# A minibinder against SixA: review of a ranked series of variants

The binder covers a C-terminal patch of SixA, a bacterial phosphohistidine phosphatase. Strands and loops there expose backbone groups among methionine, leucine and isoleucine side chains, with helical residues and scattered charges alongside. All structures and outcomes here come from computation, so they are plausible predictions that no experiment has checked.

Target sequence: MALFLVQHGKSLPKDKDPEQSLSEEGRADVERIANDAKEHGLHVSRIQHSGKKRAQQTADILASALNPQGGVQKTSGINPLDDVSAVAKQIDHTDNLMLVGHLPFMEKLTSFLLTGLTDRPMLKFQNGGIVCLDIDNGAWVIKWTLMPKLG

Starting design: MLESNEAFLREMERQFRNFQEQEANFRPANYYHYLKLRVLRRMEQMTPAERRAARRFLRRLRRYFRREFGISRNQ

This is the structural model for those sequences.
Amino acid sequence: MALFLVQHGKSLPKDKDPEQSLSEEGRADVERIANDAKEHGLHVSRIQHSGKKRAQQTADILASALNPQGGVQKTSGINPLDDVSAVAKQIDHTDNLMLVGHLPFMEKLTSFLLTGLTDRPMLKFQNGGIVCLDIDNGAWVIKWTLMPKLG
Amino acid sequence: MLESNEAFLREMERQFRNFQEQEANFRPANYYHYLKLRVLRRMEQMTPAERRAARRFLRRLRRYFRREFGISRNQ
Repeated sequence: MALFLVQHGKSLPKDKDPEQSLSEEGRADVERIANDAKEHGLHVSRIQHSGKKRAQQTADILASALNPQGGVQKTSGINPLDDVSAVAKQIDHTDNLMLVGHLPFMEKLTSFLLTGLTDRPMLKFQNGGIVCLDIDNGAWVIKWTLMPKLG
Repeated sequence: MLESNEAFLREMERQFRNFQEQEANFRPANYYHYLKLRVLRRMEQMTPAERRAARRFLRRLRRYFRREFGISRNQ
């Protein structure tokens, strides 16, 4: 089982686009990440997103490359300030679920799964980046990360 | 469900290597603390020989994070 956490690609500011659609750079970054994930043989069963335009667009690009059998769906509870504990209870560790959402939610969810606390961020998410978590002997671990900007 | 202590230490080594390869994507102090605590908790279930191996890993971990990021012994 794996859990894939994605911060949406870079988006336009609200004063330039009320829907905050992906910027040209954001789309290009997500497309590159999606191709890298495909080349590595990433298996994703379902992609869920917050319903915000930038998250939906990110999810759609990823789905085009990864062809999840369960498709792409809007889900509730993964908005930037939503309670991570509610989502954590619903995660089925036998499913290769991808969630496309926002900060600080994704940082807090990762911290919560790894430590039980929301205030121990261990990863610096990038827009369009993918973090893979897995269960190792009953405990969540960071399996790998894939970010548009290499360190 | 049974995982050997040897397999556990191999996974800790893999996670340390993953961190070293992607350092810019991590917050080093919190990740060091996380790895350290996982090993310390598991050591309670180890034989003396296994604990010696775990302490060697912890020493390498501490030395690396101190050298590269200035993380103190007191954290």

The binder has 75 residues, and every residue numbered above 100 belongs to the target. The binder's first helix runs along target V141 to M147, the following loop lies against P121 to K124, and the second helix reaches L114 and M122. Each trial is compared with the working design, meaning the best so far, beginning with the starting design.

## Trial 1: N25R/Y34Q

Binder N25, ending the first helix, pairs its backbone with target K124, hydrogen-bonds to T145 and touches M147. Y34, in the second helix, rests on L114 and M122 and bonds to the W140 backbone. Against the working design, the pair is computed to be strongly negative for binding.

The variant has no reliable pose. Losing the aromatic cover over L114 and M122 may contribute, but the edits cannot be separated.

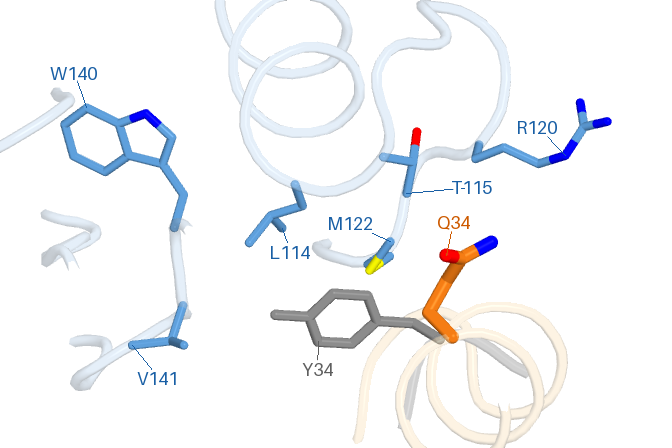
Y34Q laid onto the earlier pose near L114, M122 and W140, with the old side chain gray, the new one orange and target residues blue. Throughout, dashed lines are the polar contacts of just the one model drawn; the text follows the consensus of the predictions, so the two can differ.

## Trial 2: N25D/R27V

Binder N25 bonds to target T145. R27, in the loop, forms a salt bridge with E107, lies against P121, M122 and K124, and bonds to the M122 and L123 backbones. Scoring these edits suggests poorer binding.

The variant cannot be placed with confidence. Valine lacks arginine's reach and charge, while aspartate brings a charge near nonpolar M147; either could matter.

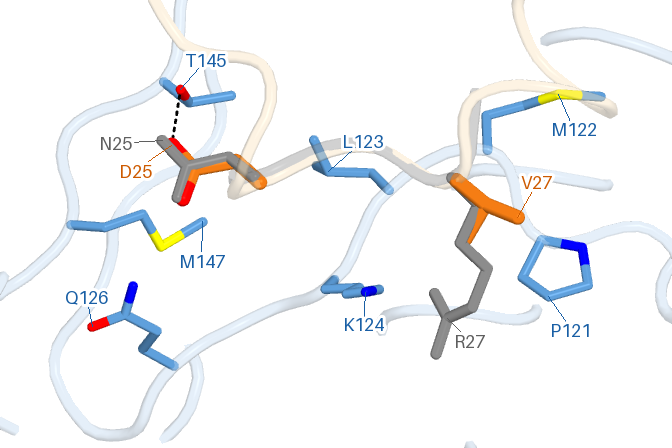
R27V and N25D with target P121 to K124, T145 and M147.

## Trial 3: N25T/R38L

These edits replace binder N25, the partner of target T145, and second-helix R38, which forms a salt bridge with D136. Should the binder carry both, its affinity is expected to fall.

T25 keeps the backbone pairing and touches T145 and M147, but the hydrogen bond to T145 goes. L38 makes no lasting contact. Either lost polar interaction could explain the decline.

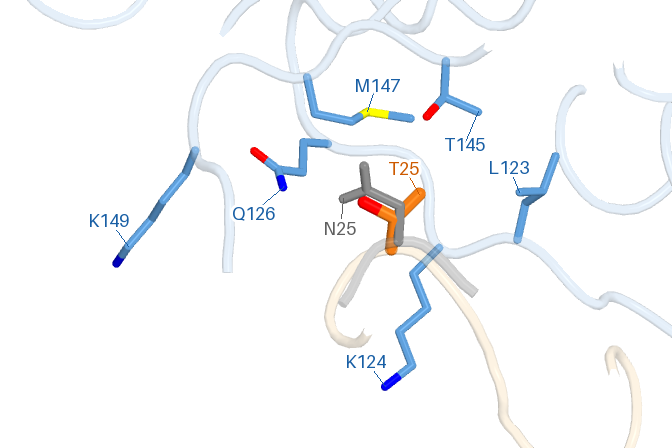
N25T beside target K124, T145 and M147.

## Trial 4: R27Y/Y34F

Binder R27 pairs with target E107 and lines the P121 loop, while Y34 covers L114 and M122 and bonds to W140. After these edits, the binder is predicted to hold the target far more tightly than the working design does, and both are carried forward.

Y27 gives up the salt bridge but lies along P121 to K124, keeping the backbone bond to M122. F34 retains the nonpolar contacts without the W140 bond. Elsewhere, E3 bonds to N137 through its own backbone, and R14 and R38 gain bonds to the I142 and L114 backbones, respectively. A plain ring may suit the greasy patch better, though neither edit is isolated.

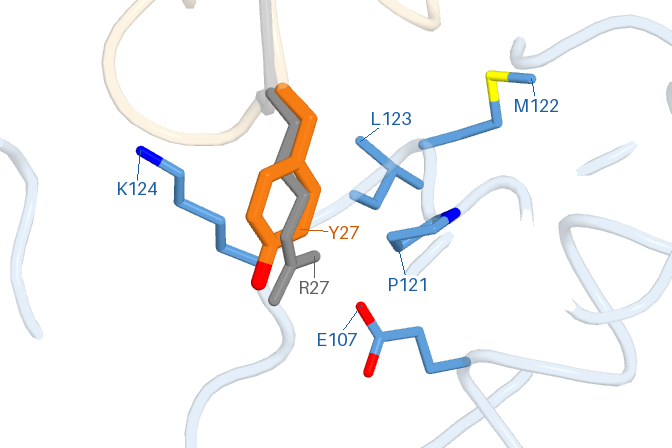
R27Y with target E107 and P121 to K124.

## Trial 5: F8Y/F34N

Binder F8, in the first helix, only grazes target N137, whereas F34 sits on L114 and M122. The computed effect on binding is strongly negative relative to the working design.

No dependable pose emerges. F34N is the likelier cause, since a small amide is a poor substitute for a ring on a hydrophobic surface.

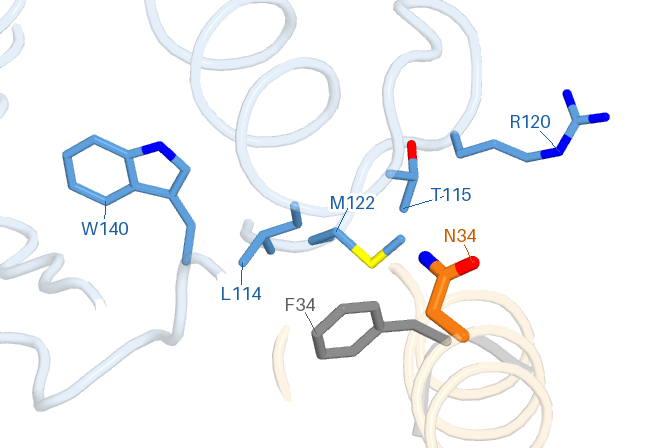
F34N laid onto the earlier pose near target L114, M122 and W140.

## Trial 6: Y27R/F34V

Binder Y27 lines target P121 to K124, and F34 contacts L114 and M122. Scoring the pair suggests much poorer binding.

The bound arrangement is uncertain. Because arginine at 27 sits well in the starting design, suspicion falls on valine, which is short and less favorable in a helix.

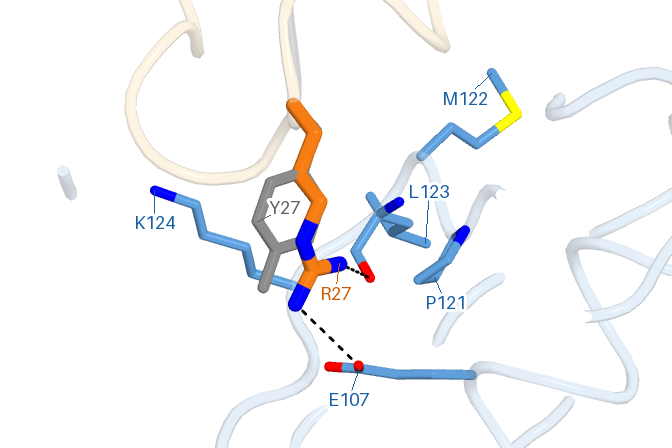
Y27R beside target E107 and P121 to K124.

## Trial 7: E23R

Binder E23, late in the first helix, has no persistent contact with the target. Should the binder carry E23R, its predicted affinity rises, so the edit joins the working design.

R23 also stays clear of the target, and contacts do not explain the gain. An effect on overall charge or helix stability is possible.

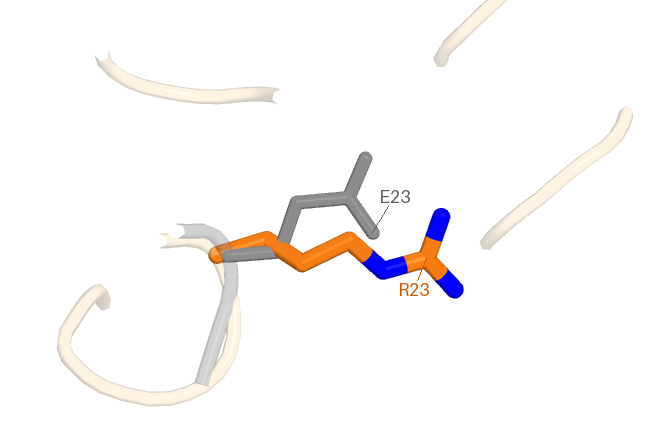
E23R, with no target residue near enough to be drawn.

## Trial 8: N25F/Y27R

Binder N25 bonds to target K124 and T145 and touches M147. Y27 lines the P121 loop and, in the current model, hydrogen-bonds to E107. After these edits, the modelled grip is tighter than the working design's, and both are kept.

F25 preserves the K124 backbone pairing and trades the T145 bond for a broader footing on M147, K149 and L150. R27 restores the E107 salt bridge and L123 backbone bond, while binder Y31 regains contact with I142. Wider nonpolar burial, charge pairing or both may be responsible.

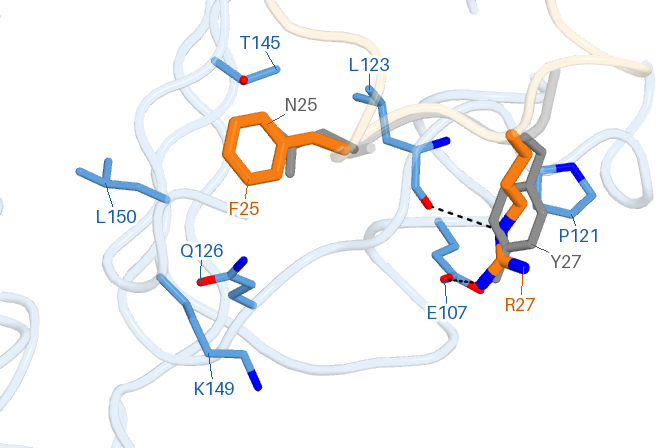
N25F and Y27R with target E107, P121, L123, T145, K149 and L150.

## Trial 9: E11R/R27N

Binder E11, in the first helix, sits against the similarly charged target D136, and R27 spans the P121 loop to reach E107. Computed against the working design, the pair is heavily unfavorable for binding.

There is no trustworthy pose to inspect. E11R might ease repulsion, but any benefit is probably outweighed by putting a short, neutral residue at 27.

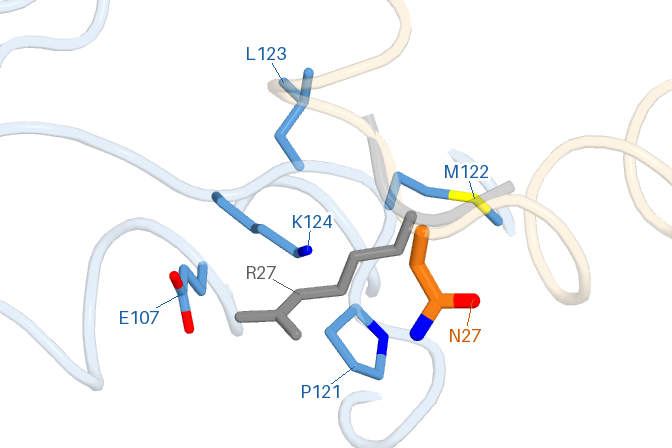
R27N with target E107 and P121 to K124.

## Trial 10: L2R/Q22S

Binder L2, near the N-terminus, brushes target N137. First-helix Q22 hydrogen-bonds to both backbone and side chain of T145. Scoring these edits suggests weaker binding.

R2 finds no stable partner, S22 hardly reaches T145, and R27 loses its L123 backbone bond. Serine appears too short to replace glutamine, although L2R may contribute.

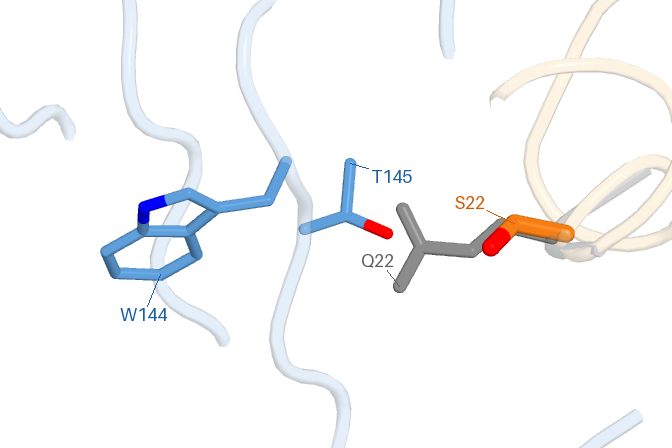
Q22S beside target W144 and T145.

## Trial 11: R38M

In the working design, binder R38 hydrogen-bonds to the backbones of target L114 and W140. Should the binder carry methionine here, its affinity is predicted to fall steeply.

The model settles on no clear pose. Methionine offers length but no side-chain hydrogen-bond donor, so this single edit points to the importance of arginine's charged tip.

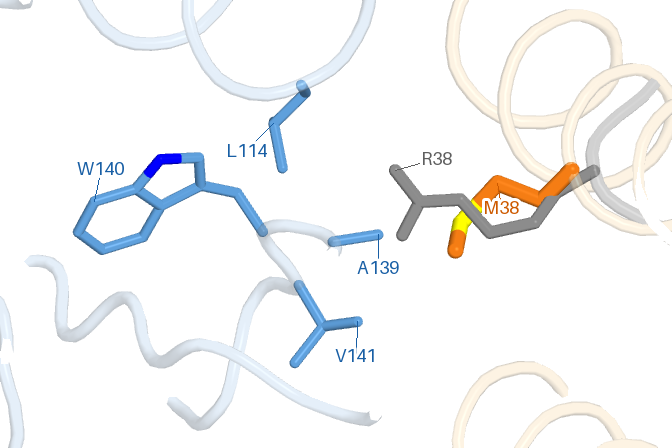
R38M with target L114, A139, W140 and V141.

## Trial 12: R38F

An aromatic ring now replaces binder R38, the link between the target L114 and W140 backbones. After this edit, the binder is expected to hold on far more loosely than the working design.

Its placement is again unresolved. Together with the methionine and leucine variants, this suggests that hydrophobic bulk cannot replace polar bonding here.

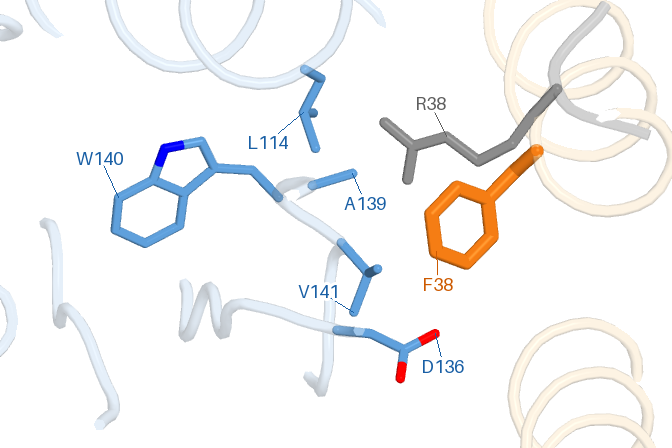
R38F with target L114, D136 and W140.

## Trial 13: L2N/R27A

Binder L2 makes only glancing contact with target N137, while R27 engages E107 and P121 to K124. The computed result is strongly negative for binding compared with the working design.

N2 has no lasting contact. A27 keeps only its backbone bond and contact with M122, and binder Y31 leaves I142. The shortened side chain at 27 is the likely cause.

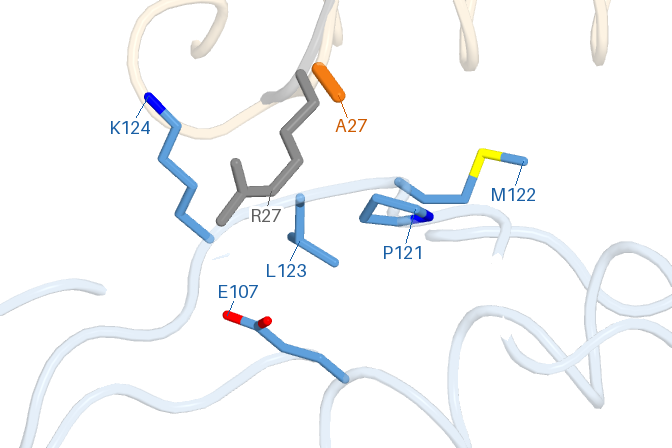
R27A beside target E107 and P121 to K124.

## Trial 14: R27A

Here binder R27, with its E107 salt bridge and loop contacts, is changed alone. Scoring R27A suggests much poorer binding.

A27 again holds only M122. Binder N30 also loses contact with R120, and Y31 with M122 and I142. R27A is thus sufficient for a large predicted loss, perhaps because a long side chain also helps seat the second helix.

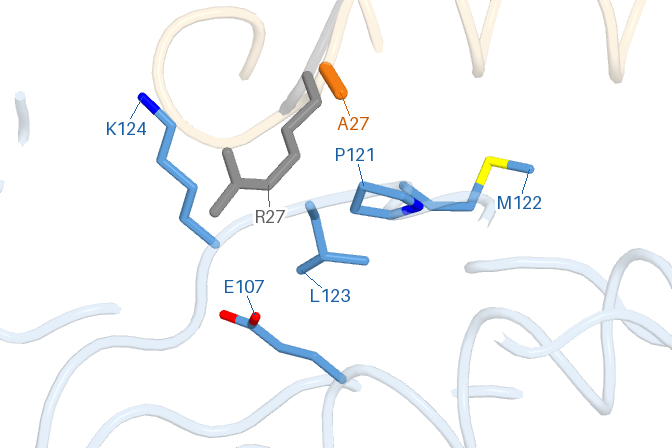
R27A as a single edit, with target E107 and P121 to K124.

## Trial 15: E3M/F25M

Binder E3, in the N-terminal loop, touches target N137 and bonds to it through the backbone. F25 lies across M147, K149 and L150. Should the binder carry both methionines, its predicted affinity drops sharply.

M3 preserves the N137 contacts. M25 keeps K124, M147 and L150 but misses K149, and binder R14 loses its bonds to the I142 and K143 backbones. A flexible chain may brace the first helix less well than a ring, though E3M cannot be excluded.

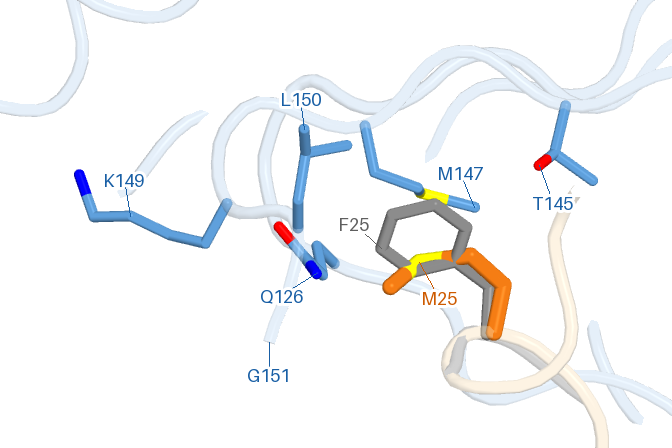
F25M with target M147, K149 and L150.

## Trial 16: F26V/R27K

Binder F26, in the loop, nestles against target L123 and I142, next to R27 and its salt bridge with E107. After these edits, the modelled hold is far looser than the working design's.

No convincing pose results. Valine probably underfills the hydrophobic site, and lysine keeps the charge without arginine's hydrogen-bonding geometry. Their shares of the loss are unknown.

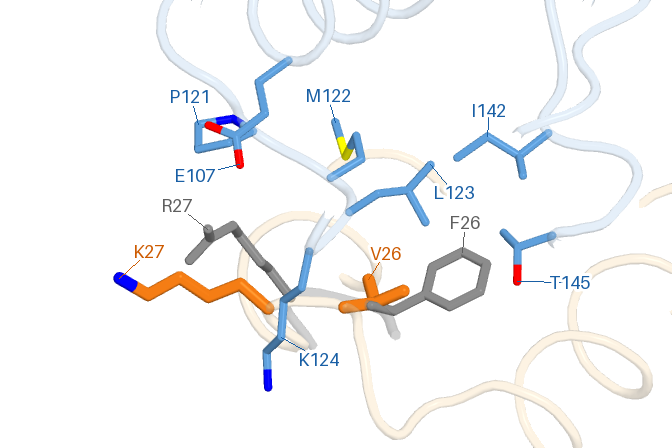
R27K and F26V laid onto the earlier pose near target E107, L123 and I142.

## Final design: E23R/N25F/Y34F

The highest-ranked variant comes from trial 8 and is predicted to bind far better than the starting design. Position 27 is back to its original arginine.

Final sequence: MLESNEAFLREMERQFRNFQEQRAFFRPANYYHFLKLRVLRRMEQMTPAERRAARRFLRRLRRYFRREFGISRNQ

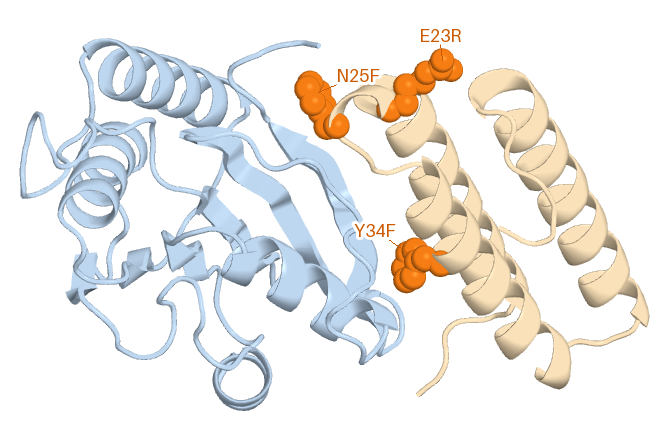
The final complex, with the target pale blue, the binder pale orange and side chains that differ from the start as orange spheres.

## What SixA wants from a binder

The predictions favor aromatic rings on the target's nonpolar patches: binder F25 on M147 and L150, F26 on L123 and I142, and F34 on L114 and M122. Each of these preferences rests on paired edits.

They also favor long polar side chains that reach exposed target backbone. Single edits support R27, which bonds to L123 and pairs with E107, and R38, which bonds to L114 and W140. Tyrosine also appears workable at 27. Q22 against T145 has less direct support, and R23 is preferred over glutamate despite making no steady contact.

The predictions argue against short side chains at binder positions 22 and 27, hydrophobic replacements at 38, and giving up the rings at 25, 26 or 34.